# Mutating a minibinder against a bacterial response regulator domain

A tryptophan, the only one in the target's sequence, sits on a helix at the site examined here. The target was a bacterial response regulatory domain-containing protein, possibly just one domain of it, and the binder was a helical minibinder of 78 residues.

Target sequence: MVIMPQKKILVIDDEVIWHRLLEKLLCPLGYLVYAAASCADGIRLAGEVHPDCIVLDFHLQDGDAVSVCTAIRGNRAIGRTPILIFSSDLAAEIEAYSSCRANGFLHKGAGVMAGVCVAIKDILASTVSEPRES

Starting design: MVRLLRRLLRRAKRQIKRMKAQSNPEDAHLIEILEFLAEQAQEQLDEYERHGVPLSSLTVTLIAIIYVLIDEFKRRNQ

Predicted complex (target, then binder):
């Protein structure tokens, strides 16, 4: 029996509200959602879970997205993991691509509900091969 | 500012209630998300008022998301 692997999404955000919202949006779509509330916990959990995509807040209590991305990119096991920066700070978009080597940026604004599910799906389709037969 | 946000949230809750009363099973998940967001926004307003903290961007963001989702729901059910 062949079981399609569920994609794992790691959410790193110091506000629990975003963890719960993203769980409600993504779990019904078949994703396994893991959550961390700090840079340190996020980096540790990424190494343990090997997520297929990381949704990362730019500003965290114990650091910022640059420090998390540096740690992820430096870990050979998970260094190529797609990262979507998810931030209320519109000014962070340039730094997300330049310093974090993020695969996408999404603003925590009015369009988040429509955008986050699409952005994750697009990132997974472009950076992680899916087991599909034509 | 807080009074305006409370008024906007109260209006949103009334719209969510109407949507819930008239929704079909396909809308149940969206209604659950809207109710969750409204509860979180209310809790933020209560904490903000209690502590006298300056304007919370999270609260404004949550209410904005609620209104966009209500509008999208109404558009799709037209």
């Amino acid at each position: 029996m062949v079981i399609m692997p569920q994609k794992k999404i790691l959410v790193i955000d110091d506000e629990v509200i975003w963890h719960r919202l993203l769980e409600k949006l993504l779990c019904p779509l078949g994703y396994l959602v893991y959550a961390a509330a700090s840079c340190a916990d996020g980096i540790r959990l990424a190494g343990e879970v090997h997520p297929d995509c990381i949704v990362l807040d730019f500003h965290l209590q114990d650091g910022d997205a640059v420090s998390v991305c540096t740690a992820i990119r430096g870990n050979r096991a998970i260094g190529r993991t797609p990262i979507l920066i998810f931030s209320s700070d519109l000014a962070a978009e340039i730094e997300a691509y330049s310093s974090c080597r993020a695969n996408g940026f999404l603003h925590k604004g009015a369009g988040v509900m429509a955008g986050v599910c699409v952005a994750i799906k697009d990132i997974l389709a472009s950076t992680v091969s899916e087991p599909r037969e034509s | 500012m807080v009074r305006l946000l409370r008024r906007l949230l109260r209006r949103a809750k009334r719209q969510i209630k109407r949507m819930k009363a008239q929704s079909n099973p396909e809308d149940a998940h969206l209604i659950e998300i809207l109710e969750f967001l409204a509860e979180q926004a209310q809790e933020q307003l209560d904490e903000y008022e209690r502590h006298g903290v300056p304007l919370s961007s999270l609260t404004v963001t949550l209410i904005a998301i609620i209104y966009v989702l209500i509008d999208e729901f109404k558009r799709r059910n037209q």

A script chose the mutations, applying each pair to the best design so far. Every structure and binding outcome below was predicted, with no measurements behind it.

Mutant 1. L37Y/Q44T changed two residues on the binder's second helix. Their original contacts were unknown, because the starting design could not be placed reliably on the target. Put simply, the pair was predicted to make the binder stick less tightly. The mutant could not be placed either, leaving no contacts to explain the loss, and the starting design stayed.

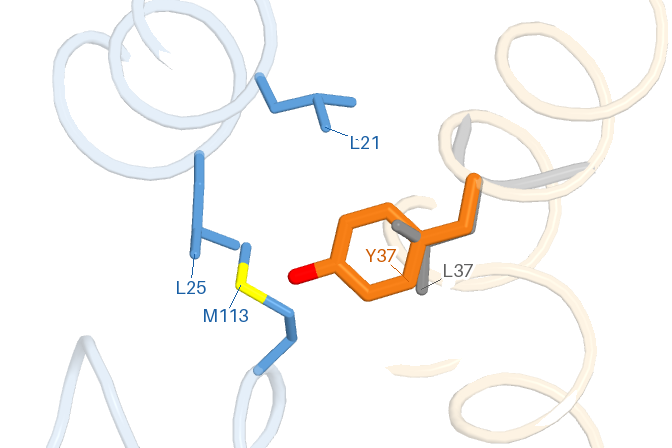
L37Y with target Leu21, Leu25 and Met113, showing the old side chain in gray, the new one in orange and target residues in blue. Here and below, any dashes link polar atoms that lie close in one sampled model; only those that persist from model to model count as bonds in the text.

Mutant 2. I33W/Q40L put a bulky ring and a nonpolar side chain on the same helix, again where contacts were unknown. With these mutations, predicted binding suffered. The added hydrophobic surface produced no dependable docking, and both were dropped.

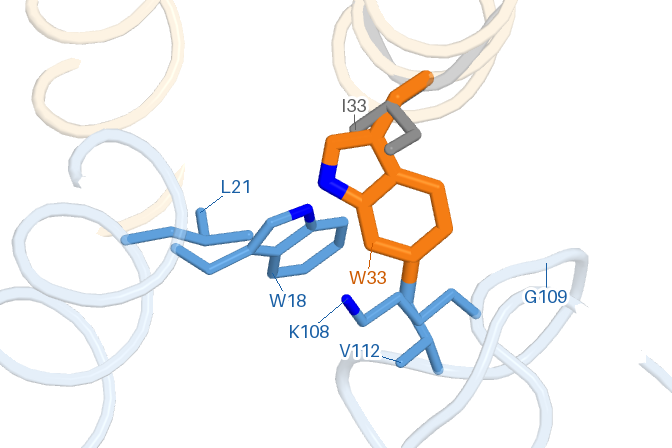
I33W with target Trp18, Leu21, Lys108, Gly109 and Val112.

Mutant 3. N24L/L30N exchanged a loop asparagine and a second-helix leucine, neither with a known partner. Against the best design so far, the pair likely won on binding, by a wide computed margin. The binder now docked convincingly, yet neither new residue held a steady contact with the target. The effect may have been indirect, perhaps through the shape of the loop leading into the helix. Both mutations were carried forward.

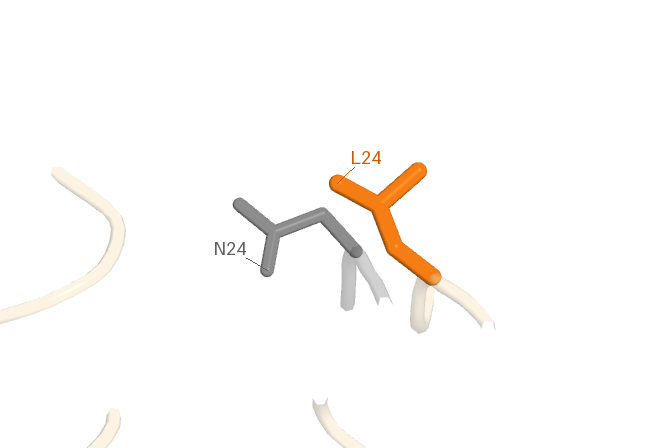
N24L, with no target residue near enough to draw.

Mutant 4. H29N/F36W altered two second-helix residues. Binder His29 had hydrogen-bonded to the backbone of target Lys24 and touched target Pro28, while binder Phe36 had lain against target Arg20, Leu21 and Lys24. The mutant's modelled affinity seemed far lower than that of the best design so far. It had no reliable placement and was discarded. Losing the histidine's hydrogen bond may have mattered, though the larger ring could also have contributed.

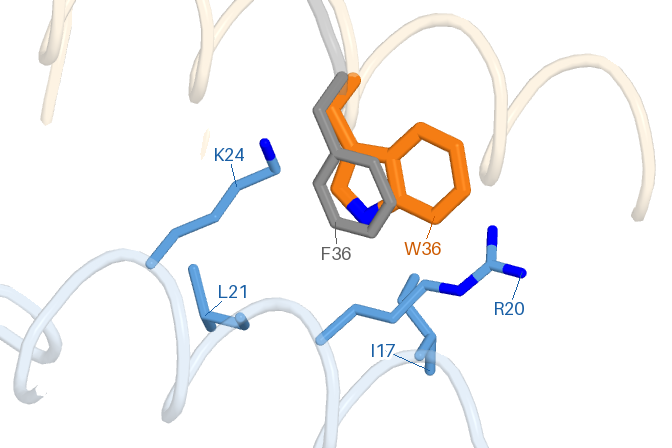
F36W with target Ile17, Arg20, Leu21 and Lys24.

Mutant 5. L34A/L69I shortened a second-helix leucine that had no steady target contact and reshaped a third-helix leucine that touched target Met113. This mutant's binding was computed to be much stronger than that of the best design so far. Binder Ile69 still touched Met113, Ala34 gained no target partner, and binder Leu58 lost its contact with target Ile17. Those contacts did not explain the gain, though the helices may have settled together differently. Both mutations were kept.

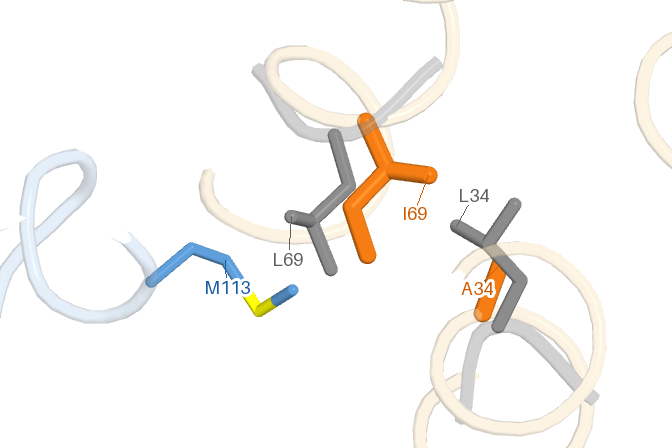
L69I and L34A with target Met113.

Mutant 6. L37W/I69M enlarged the second-helix leucine resting on target Leu21 and replaced the isoleucine on target Met113 with a flexible methionine. In short, the binder was predicted to hold on far less tightly. Its docking became uncertain, possibly because tryptophan needed more room than the leucine had left, and the pair was rejected.

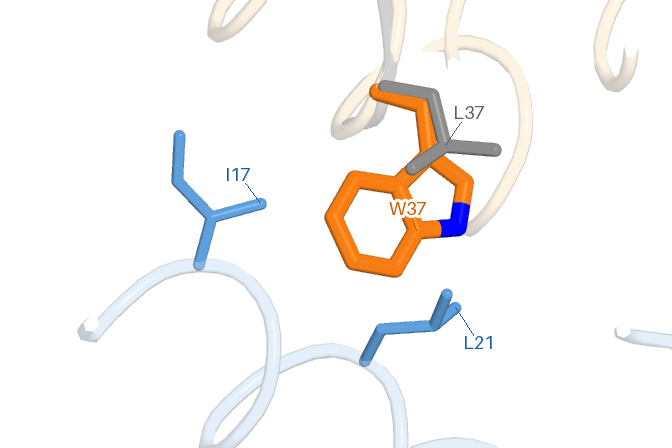
L37W with target Ile17 and Leu21.

Mutant 7. I33V/I65K changed binder Ile33, which touched target Lys24 and Met113, and third-helix Ile65, which nestled among target Trp18, Ala110, Val112 and Met113. Here predicted binding suffered badly. No credible complex emerged, and neither mutation was kept. Burying a lysine's charge among nonpolar groups was a plausible cause, although the smaller valine was never tested separately.

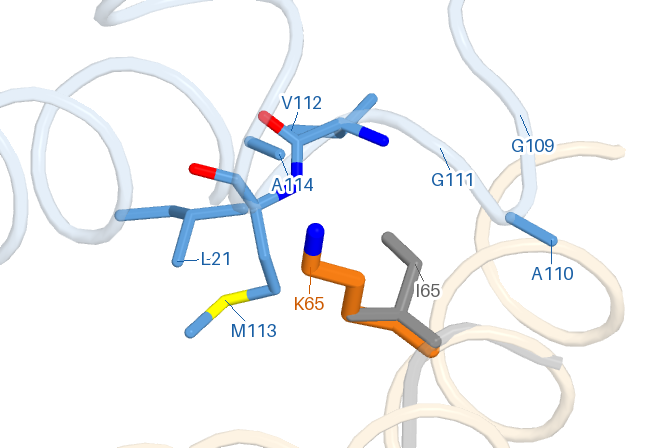
I65K with target Leu21 and the stretch from Gly109 to Ala114.

Mutant 8. Q40W/I65Y put aromatic rings in place of the glutamine touching target Ile17 and that same isoleucine beside target Trp18. Against the best design so far, this pair was expected to lose heavily on binding. It left no trustworthy contacts and was set aside. If binder position 65 needed a compact, nonpolar side chain, tyrosine and lysine would both have suited it poorly.

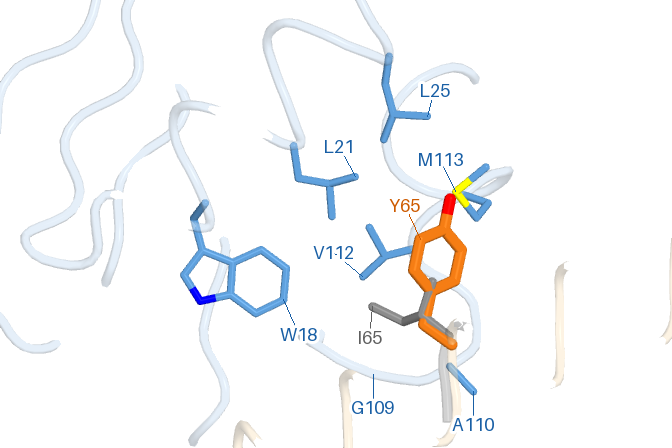
I65Y with target residues including Trp18, Ala110, Val112 and Met113.

Mutant 9. F36Q/L58N substituted polar amides for the phenylalanine over target Arg20, Leu21 and Lys24 and the third-helix leucine on target Trp18. Predicted affinity appeared much lower than that of the best design so far. The binder no longer found a clear position, so the pair was dropped. Amides prefer water or hydrogen-bond partners and probably covered these carbon-rich surfaces poorly.

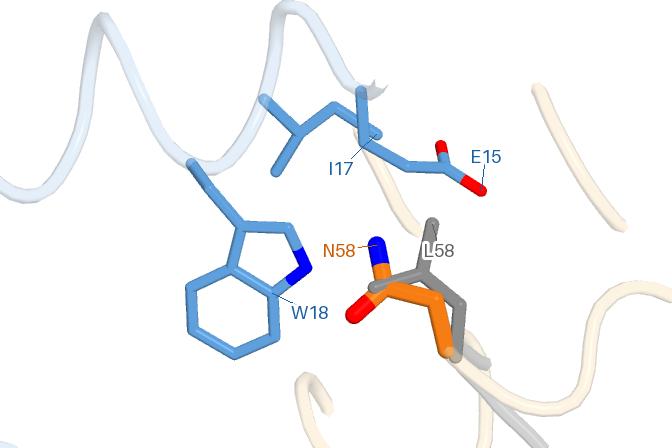
L58N with target Glu15, Ile17 and Trp18.

Mutant 10. E32I/L62F replaced a second-helix glutamate that formed a salt bridge with target Lys24 and a third-helix leucine that leaned on target Ile17. This mutant's modelled binding was far weaker than that of the best design so far, which stayed. With no reliable complex to inspect, lost charge pairing and crowding by the new ring were both candidate causes.

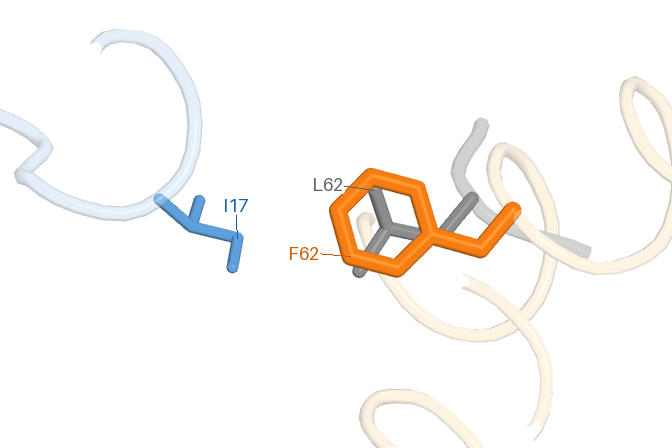
L62F with target Ile17.

Mutant 11. E32R/L62F repeated the phenylalanine substitution beside target Ile17 and reversed the charge facing target Lys24. Put simply, the binder was predicted to stick far less tightly. It too lacked a dependable placement and was discarded. Arginine could have repelled the lysine, but the shared L62F might equally have explained both this result and the previous one.

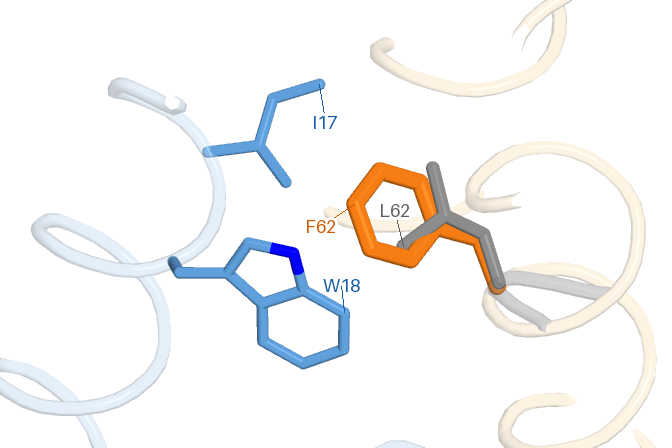
L62F with target Ile17 and Trp18.

Mutant 12. E32L/F36S exchanged the glutamate paired with target Lys24 for leucine, and the ring over target Arg20, Leu21 and Lys24 for a small serine. With this pair, computed binding suffered severely. Docking was unresolved, and the mutant was dropped. Giving up both a charge pair and a broad packing surface probably left too little hold on that target helix.

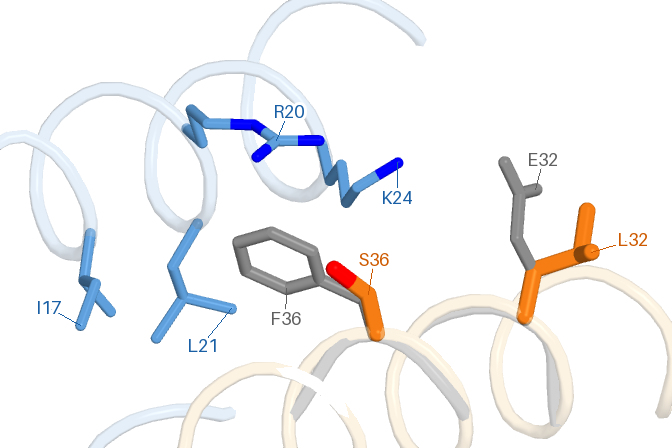
F36S and E32L with target Ile17, Arg20, Leu21 and Lys24.

Mutant 13. I33M/L58R put methionine where isoleucine had touched target Lys24 and Met113, and arginine where leucine had touched target Trp18. Against the best design so far, it likely lost on binding, by a large predicted margin. No clear interface remained, and neither mutation advanced. Like asparagine earlier, arginine may have been too polar for binder position 58, though each came with another mutation.

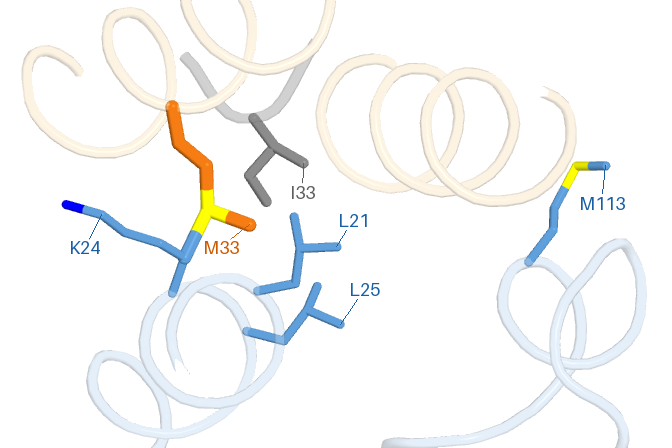
I33M with target Leu21, Lys24, Leu25 and Met113.

Mutant 14. I33W/Q40F introduced rings at binder Ile33, against target Lys24 and Met113, and binder Gln40, against target Ile17. Its computed affinity seemed far below that of the best design so far. The mutant could not be docked with confidence and was rejected. Extra bulk on this face of the second helix may have held it away from the target.

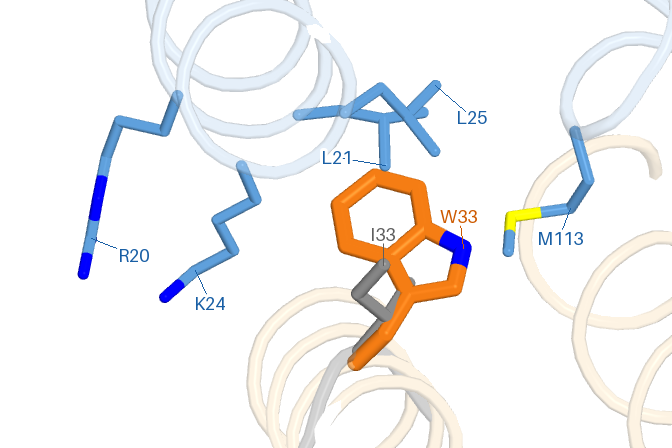
I33W with target Arg20, Leu21, Lys24, Leu25 and Met113.

Mutant 15. H29F/Q44E changed the histidine that both touched target Lys24 and hydrogen-bonded to its backbone, plus a glutamine that only grazed target Ile17. This mutant's predicted binding was much weaker than that of the best design so far. Its placement was uncertain, and it was dropped. Phenylalanine's ring cannot make that hydrogen bond, which again suggested a role for binder His29 without isolating it.

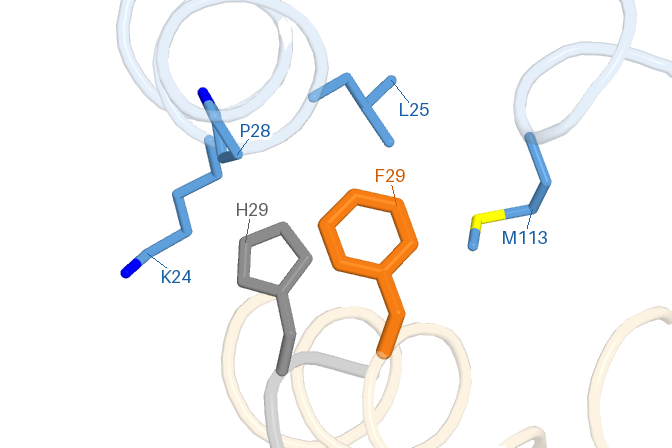
H29F with target Lys24, Leu25, Pro28 and Met113.

Mutant 16. F36W/V68A enlarged the ring over target Arg20, Leu21 and Lys24 and trimmed a third-helix valine touching target Ala110. In plain terms, the pair was predicted to make the binder stick more tightly. Binder Trp36 kept the old ring's partners and also reached target Ile17, while Ala68 still met target Ala110. Binder Leu58 gained a contact with target Glu15, but the Glu32 salt bridge disappeared, and binder Leu37 and Thr61 parted from target Leu21 and Gly109, respectively. The broader ring may have helped, as may the smaller alanine. F36W had also appeared in mutant 4, so that loss probably owed something to H29N or to other differences between the two designs. Both mutations were kept.

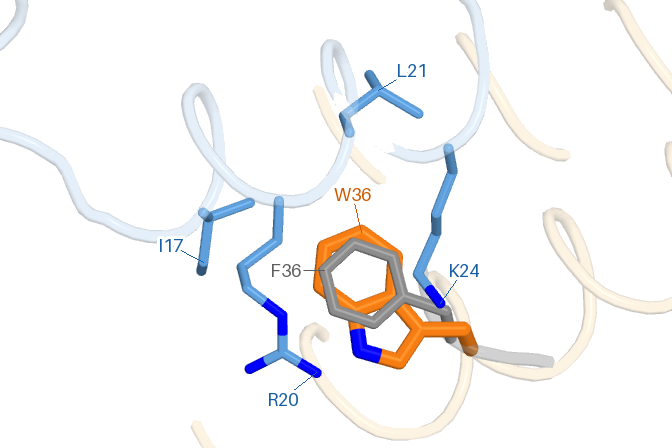
F36W with target Ile17, Arg20, Leu21 and Lys24.

Mutant 17. Q15E/D27E added a negative charge on the binder's first helix and lengthened an acidic side chain on its second, neither in steady contact with the target. With these mutations, predicted binding was essentially unaffected. Neither glutamate engaged the target, which probably explained the tie, although binder Asn30 picked up a contact with target Met113. The pair was not adopted.

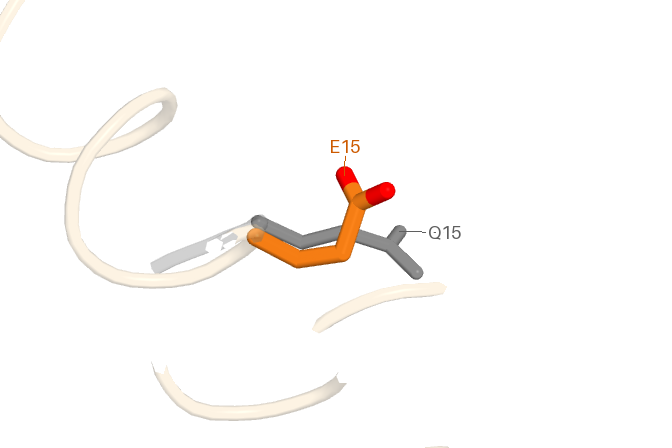
Q15E, with no target residue near enough to draw.

The best design overall was mutant 16, carrying N24L/L30N/L34A/F36W/V68A/L69I. It had a confidently modelled interface and was predicted to bind far better than the starting design.

Final design: MVRLLRRLLRRAKRQIKRMKAQSLPEDAHNIEIAEWLAEQAQEQLDEYERHGVPLSSLTVTLIAIIYAIIDEFKRRNQ

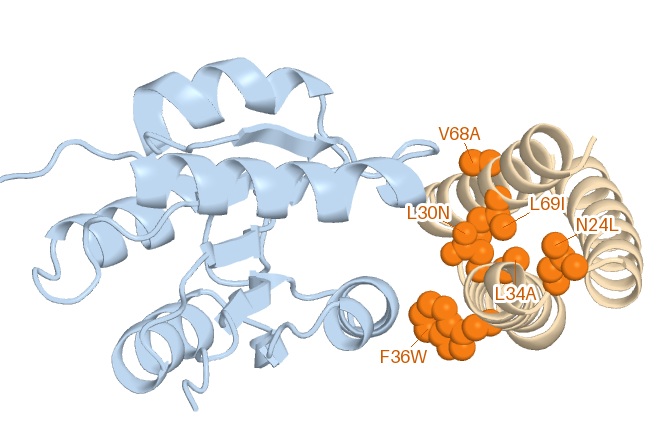
The final complex, with the target in pale blue, the binder in pale orange and side chains that differ from the start as orange spheres.

For this target, the predictions favored a mostly nonpolar face built from two binder helices. On the second helix, that meant a large aromatic at position 36 spanning target Ile17, Arg20, Leu21 and Lys24, and isoleucine at 33 against target Lys24, Leu25 and Met113. Polar binder residues flanked them, with His29 hydrogen-bonding to the target backbone and Gln40 resting on target Ile17.

On the third helix, they favored medium-sized aliphatic side chains: Leu58 on target Glu15 and Trp18, Leu62 on target Ile17, Ile65 among target Trp18, Val112 and Met113, and Ile69 on target Met113. The binder's smaller Thr61 and Ala68 completed the face at target Trp18 and Ala110, respectively. The salt bridge from binder Glu32 was absent from the final model, although every mutant that replaced this glutamate fared much worse.

The predictions disfavored pairs that put polar or charged side chains at binder positions 36, 58 or 65, added rings at 33, 37, 40, 62 or 65, or replaced His29. Because mutations always came in twos, each of these preferences remained an inference. Positions outside the interface deserved attention too, since one large predicted gain came from two residues that made no steady contact with the target.